Nanobody design against a staphylococcal YlxQ family protein

The surface this nanobody covers on its target, a YlxQ family RNA-binding protein from Staphylococcus, is made of lysine-bearing helices, a piece of strand and the loops beside them. All structures here are models, so every effect on binding is a prediction, not a measurement.

Target sequence: MKQPLLNFLGLAMRAGKVKSGESVILTEIKKQRLYLVLIASDASENTIKTLTNKCKSYHIPYRLISNRYELGEAVGKEARVNIGITDQGFAKKLISMIDE

Starting nanobody: EVQLVESGGGLVQPGGSLRLSCVGSGRTFSKLAVGWYRQAPGQEPEFLARILPSLDTVYADSVKGRFTISRDLAKSTVYLQMDYLKPEDTAVYYCNARNLRTLDEAWGQGTQVTVSS

Modelled complex:
């Protein structure tokens, strides 16, 4: 995982454009309030399946990246396996950085 | 750039029906996911329904069974049929077109729906 990506995710958090927590993310997916879901690559098989299936059903893009500790640190938490991006601009830039 | 024009709003009594139309311009409209949102004064926009170029649909729980989204690709138009309207459905209704790969999106200007006795 490149440090610039994690730094930019931190910027999105400070701007108030990030949600986290599995039940929160699933709700926001159903309400179409997310532009992107980031899933830690070290999340459990069940967590990955649950999140990716919901994203597919509700047509929300997702990416598996990094690990729970790097994602957590970027958003001011110890660990996070799921991050939802609520802003179009931040989501577009994050996808661009991930897919480069 | 895609431009969207909503129409079909108006005043209706509780229990009534309306059909909203969203006409899209531009050659890429047929490739976009098109959805409807609404916003009442002082509230955040609420997602209602979305239809893909494939005609797959997604509905918010709050309107499932009462609202139906449909698409006429030849006319570059997406419809929202709203049945059994209630006063709480009063809002400005917005059409949204989104490229699900690039996240580019466009919004219409909105059409007012008022449900009142």

Residues are numbered sequentially along each chain, without an antibody numbering scheme. At the start, the binder's CDR3 loop lies against target Y35 on the strand, P61 in a loop, and the helix bearing Q88, A91, K92 and I95. CDR2 meets target Q32, Y58 and H59. From the framework, binder F47 rests on target Q32 and binder D61 forms a salt bridge with target K30. Each variant is made from, and compared with, the baseline, meaning the best design so far.

1. What does the replacement D104S in the binder's CDR3 do? It is predicted to destabilize the complex. The aspartate forms a salt bridge with target K92, whereas serine only grazes Q88 and K92. Losing the negative charge opposite the lysine is the likely cost.

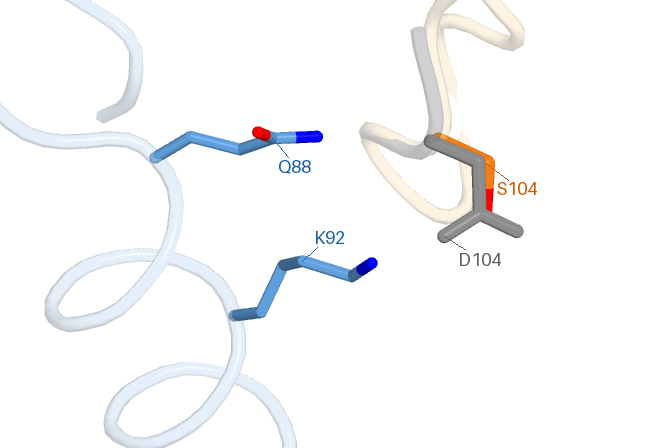
Binder replacement D104S near target Q88 and K92, with the old side chain gray, the new one orange and target residues blue. Each close-up shows one of several predicted models, with close polar atoms joined by dashes; the discussion ignores those that don't recur across predictions.

2. How does R98L, also in CDR3, fare? Computed binding goes down sharply. Arginine lies against target Y35, and with leucine the binder has no reliable placement. A shorter, uncharged side chain may be unable to reproduce arginine's fit against the aromatic ring.

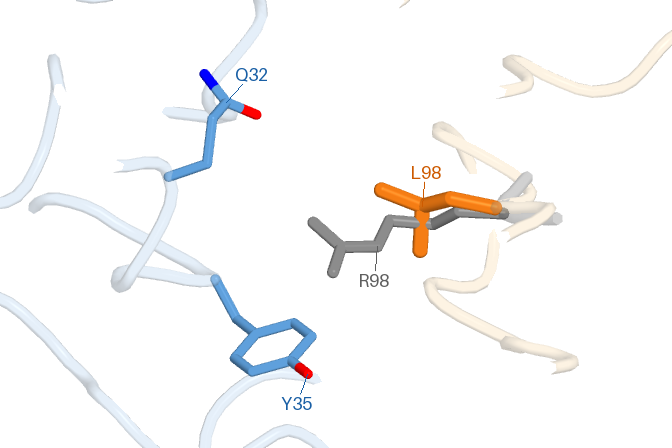
Binder R98L with target Q32 and Y35.

3. What happens with L103F in the same loop? It is expected to hurt badly. Leucine nestles among target Y35, P61, A91, K92 and I95, while its backbone hydrogen-bonds to Q88. The phenylalanine variant has no dependable binding geometry, which suggests that a rigid ring fits this largely nonpolar hollow poorly.

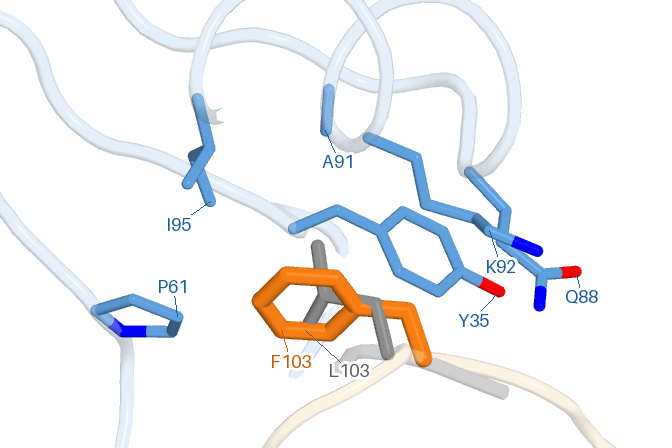
Binder L103F among target Y35, P61, Q88, A91, K92 and I95.

4. What about T102S together with L103Y? The pair is predicted to destabilize the complex severely. Binder T102 only brushes target K92, while L103 fills the hollow, and the variant cannot be placed with confidence. The tyrosine ring is the likelier culprit given the phenylalanine result, though the replacements are not separated.

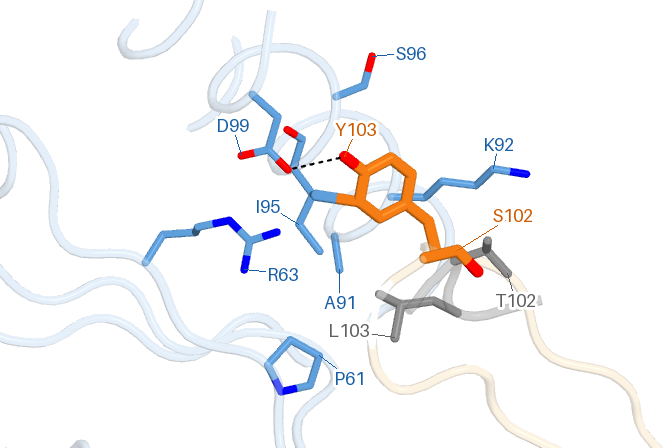
Binder T102S and L103Y near target P61, A91, K92 and I95.

5. How do R98L and L103V behave in combination? Computed binding falls steeply. Both original residues touch target Y35, and no trustworthy arrangement emerges without them. Since R98L does comparable damage alone, this variant says little about valine.

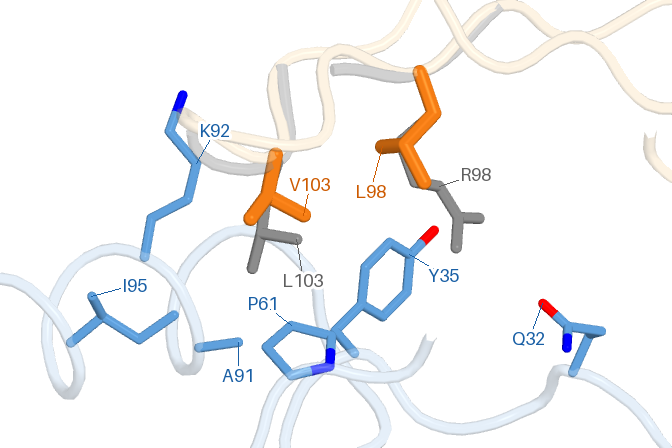
Binder R98L and L103V laid onto the baseline's pose, with target Q32, Y35, P61 and I95.

6. In CDR2, what comes of T57A with V58I? The pair is predicted to stabilize the complex and becomes the baseline. Binder residue 57 has no lasting target contact in either form. Isoleucine keeps valine's contact with target Y58 and also reaches H59, while binder L103 loses touch with I95. The extra reach could contribute, but so could an effect of alanine on loop shape.

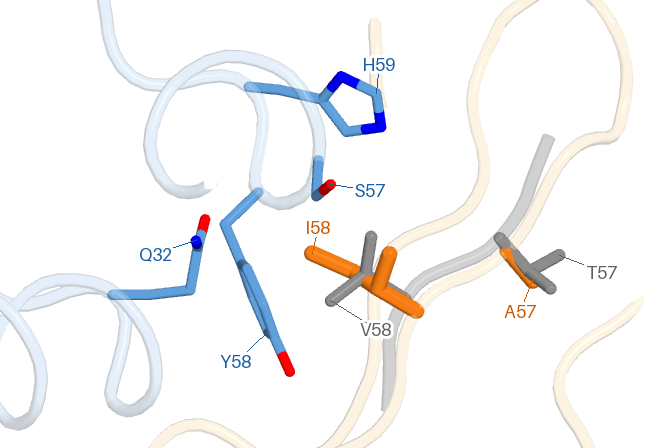
Binder T57A and V58I near target Q32, S57, Y58 and H59.

7. What follows from I58D in CDR2 and E105R in CDR3? Together they are expected to hurt greatly. Binder I58 rests on target Y58 and H59, and E105 both hydrogen-bonds to Y35 and lies against it. The variant has no reliable placement. Putting a charge into a nonpolar contact or reversing the charge beside Y35 could each be responsible.

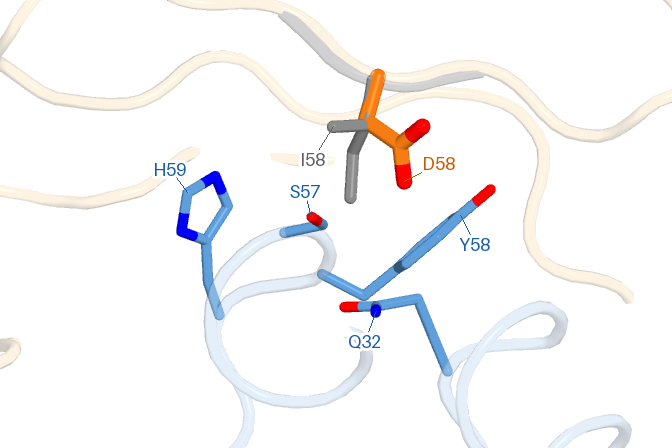
Binder I58D laid onto the baseline's pose, with target Q32, S57, Y58 and H59.

8. Where does pairing L52Y in CDR2 with E105M lead? Computed binding goes far down. Binder L52 leans on target H59 and E105 hydrogen-bonds to Y35, but the variant's position is uncertain. Tyrosine adds bulk, and methionine lacks the carboxylate that accepts the bond. Either may matter.

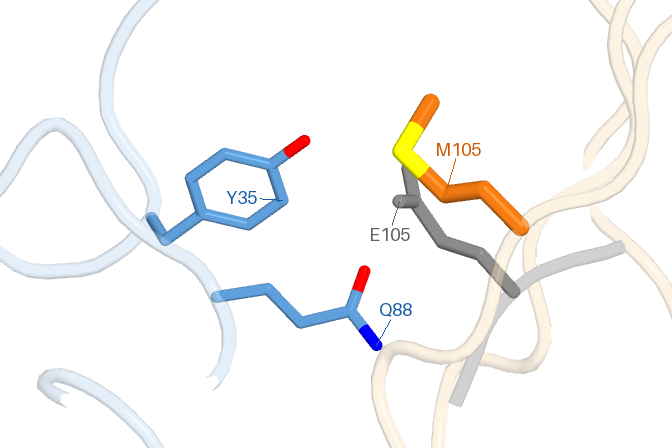
Binder E105M beside target Y35 and Q88.

9. What is the effect of R50G with L52H, both in CDR2? They are expected to help, and both enter the baseline. Binder R50's hydrogen bond to target Q32 and L52's packing on H59 give way to faint contacts with H59. Elsewhere, binder Y37 gains contact with Q32, L55 settles against H59 and the D56 backbone hydrogen-bonds to H59, while F47 leaves K31. Removing the long arginine may let the neighbors seat better, though neither replacement can be credited alone.

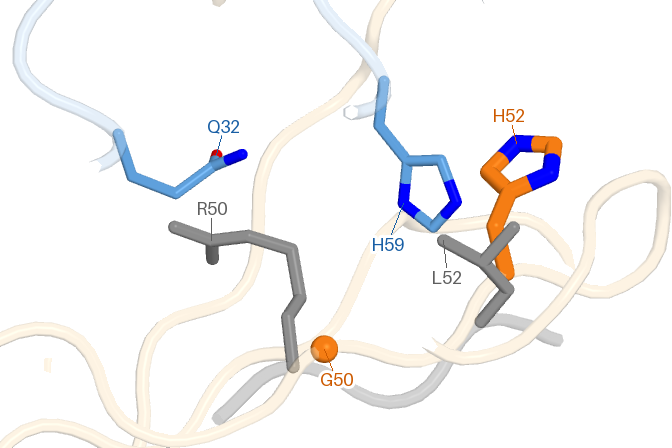
Binder R50G and L52H with target Q32 and H59.

10. How does CDR3 respond to R98W plus L103F? The complex is predicted to be greatly destabilized. The binder adopts a different pose: residue 98 moves from target Y35 to L11 and R14, and residue 103 leaves its hollow for M13, V75 and G76. The rings probably suit the original site poorly, and their new contacts do not appear to compensate.

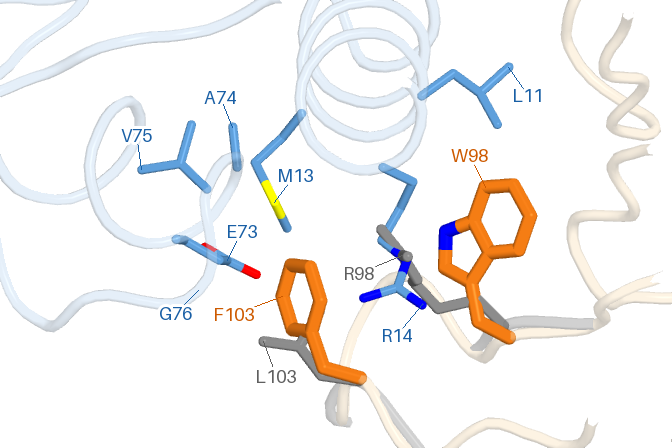
Binder R98W and L103F, with the designs superimposed, near target L11, M13, R14, V75 and G76.

11. What does T102Y do on its own? Computed binding goes down. Threonine and tyrosine alike only skim target K92, so the larger side chain gains no partner. The contacts do not explain the loss.

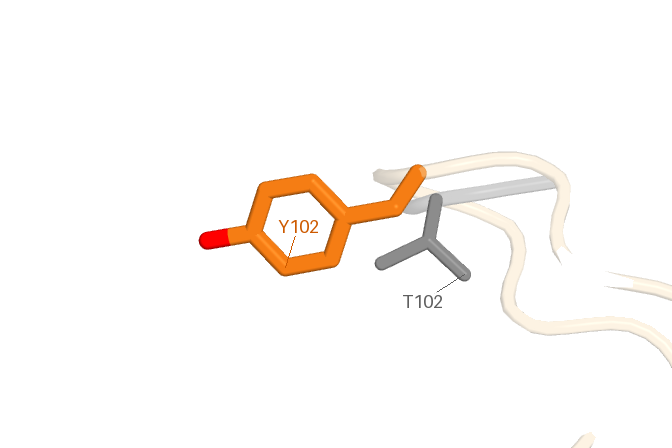
Binder T102Y, with no target residue close enough to be drawn.

12. How do L55I in CDR2 and L103P in CDR3 fare together? They are expected to hurt severely. The leucines sit against target H59 and in the hollow, respectively, and the variant finds no convincing position. Proline restricts the backbone and lacks an amide hydrogen, so it may disturb the bond to target Q88. A share for L55I cannot be excluded.

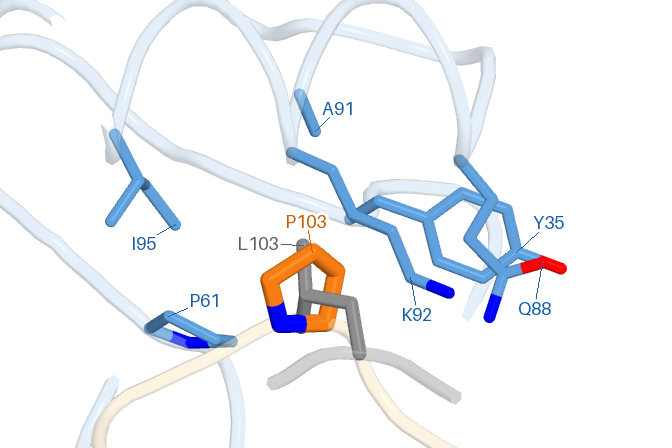
Binder L103P among target Y35, P61, Q88, A91, K92 and I95.

13. What happens with G50N in CDR2? It is predicted to destabilize the complex. Glycine hardly reaches target H59, whereas asparagine hydrogen-bonds to it, so an added bond is no guarantee of improvement. The contacts leave the loss unexplained, although glycine's flexibility or small size may suit this spot.

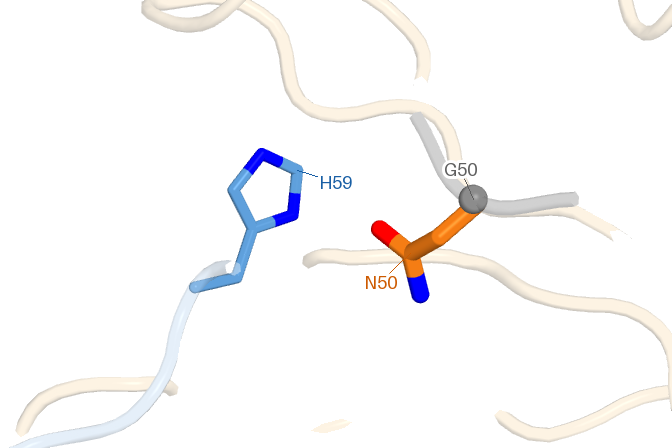
Binder G50N beside target H59.

14. What is the result of L103Q? Computed binding drops a long way. Glutamine keeps the backbone bond to target Q88 and still touches K92 and I95, but loses Y35, P61 and A91. Binder Y37 also parts from target Q32. A polar amide seems a poor substitute for leucine's hydrocarbon in this hollow.

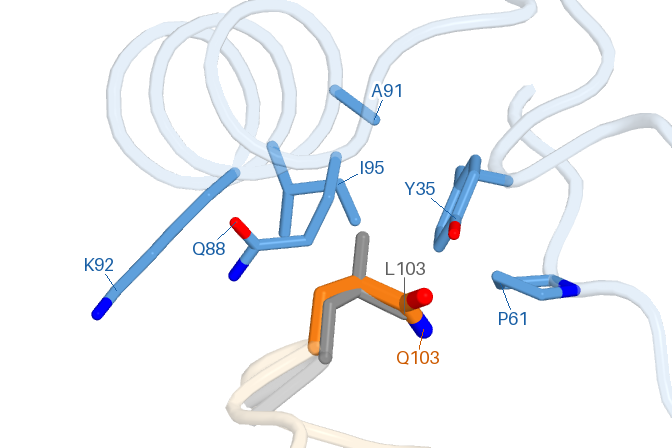
Binder L103Q with target Y35, P61, Q88, A91, K92 and I95.

15. And I51L in CDR2 combined with D104Q? The combination is expected to hurt a great deal. Binder residue 51 remains at the fringe of target H59, while neutral glutamine gives up the salt bridge and only brushes Q88 and K92. This echoes D104S, though I51L may add to the cost.

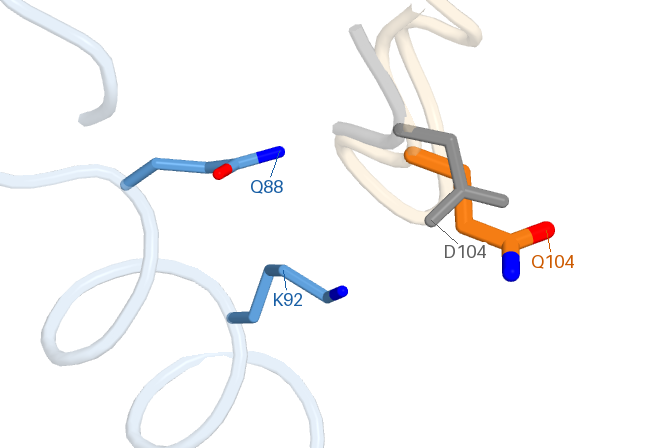
Binder D104Q near target Q88 and K92.

16. What does L103V do by itself? Computed binding stays about level, and the baseline keeps leucine. Valine loses target Y35 but retains P61, A91, K92, I95 and the backbone bond to Q88. The binder's R101 backbone gains a hydrogen bond to target R63, and binder E105 gains contact with Q88. The hollow apparently accepts a smaller aliphatic side chain, perhaps with these neighbors making up the difference.

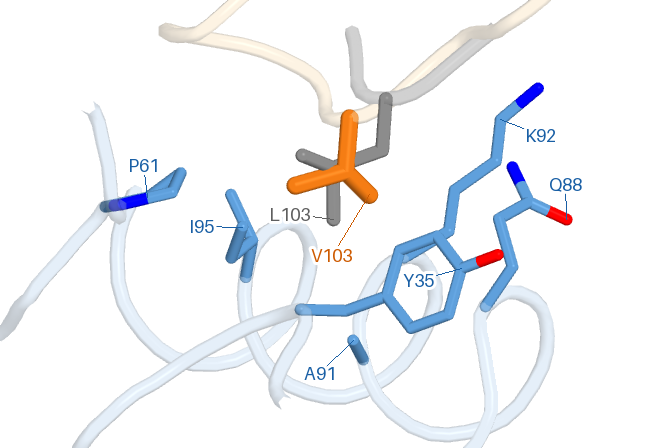
Binder L103V among target Y35, P61, Q88, A91, K92 and I95.

17. What comes of R98G with T102W? The pair is predicted to destabilize the complex strongly. Glycine removes the side chain that lies on target Y35, tryptophan adds bulk where threonine only grazes K92, and no reliable pose results. Other replacements at each position are unfavorable alone, so both may contribute.

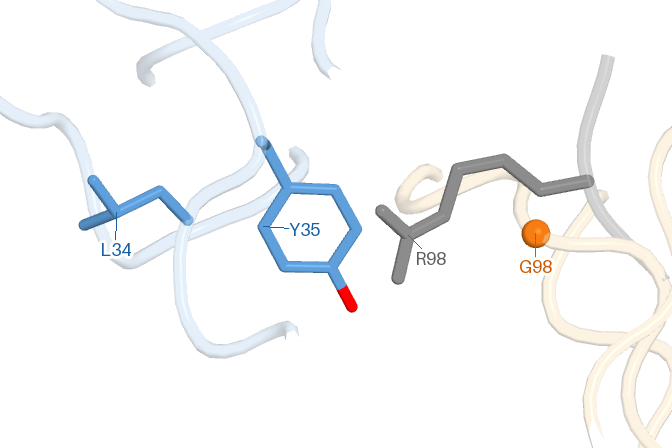
Binder R98G laid onto the baseline's pose, with target L34 and Y35.

18. How do I58Y and D104Y perform together? Computed binding goes down heavily. The binder's new tyrosine at 58 adds target Q32 to its contacts with Y58 and H59, but the one at 104 forfeits the K92 salt bridge and scarcely reaches Q88. Binder F47 gains K31 and H52 presses closer to H59, while L55 and D56 lose H59 and L103 loses P61. The missing charge and shifted CDR2 plausibly outweigh the gains.

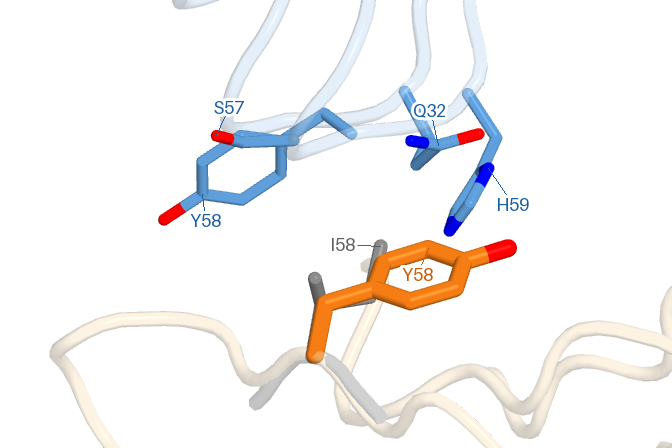
Binder I58Y near target Q32, S57, Y58 and H59.

19. What does I58V, a return to the starting residue, do? It is expected to help and is carried forward. Valine trades isoleucine's contact with target H59 for one with S57 and keeps Y58, while binder L100 gains contact with P61. The smaller side chain may fit better now that CDR2 has changed around it, which also cautions against crediting isoleucine for the earlier gain.

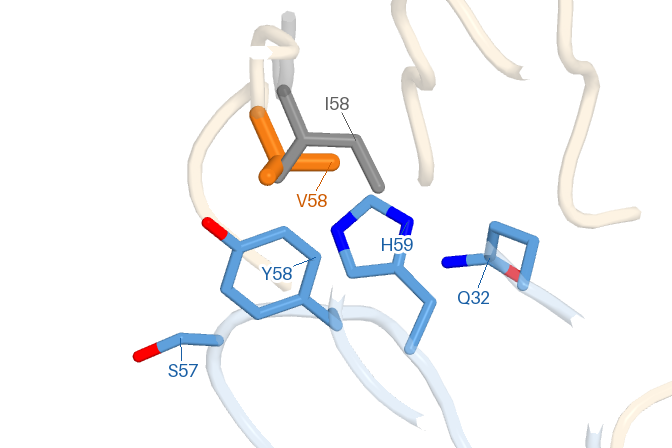
Binder I58V with target Q32, S57, Y58 and H59.

The best design overall is this last baseline, which differs from the start by R50G, L52H and T57A. Its computed binding is far better than the starting nanobody's, and its interface is modeled with confidence.

Final nanobody: EVQLVESGGGLVQPGGSLRLSCVGSGRTFSKLAVGWYRQAPGQEPEFLAGIHPSLDAVYADSVKGRFTISRDLAKSTVYLQMDYLKPEDTAVYYCNARNLRTLDEAWGQGTQVTVSS

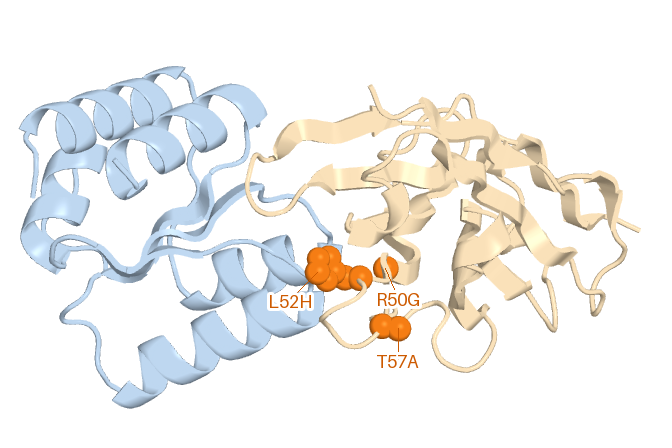
The whole final complex, with the target pale blue, the binder pale orange and side chains that differ from the start as orange spheres.

For this target, the predictions favor an aliphatic side chain at binder position 103, leucine or valine, in the hollow around target P61, A91, K92 and I95, with a backbone bond to Q88. They favor aspartate at 104 opposite target K92 and arginine at 98 against Y35. Glutamate at 105, bonded to Y35, also looks worth keeping, though it is only ever replaced alongside another residue.

In CDR2, the models prefer glycine at 50 together with histidine at 52, and valine at 58 against target S57 and Y58, with alanine at 57 retained but never tested alone. Target H59 is then surrounded by binder H52, L55, the D56 backbone and CDR3's L100. Framework Y37 and F47 on target Q32, and D61 paired with K30, complete the predicted interface.

The predictions argue against rings, glutamine and probably proline at binder position 103, neutral replacements at 104, loss of the arginine at 98, bulky aromatics at 102, and asparagine at 50 despite its added hydrogen bond.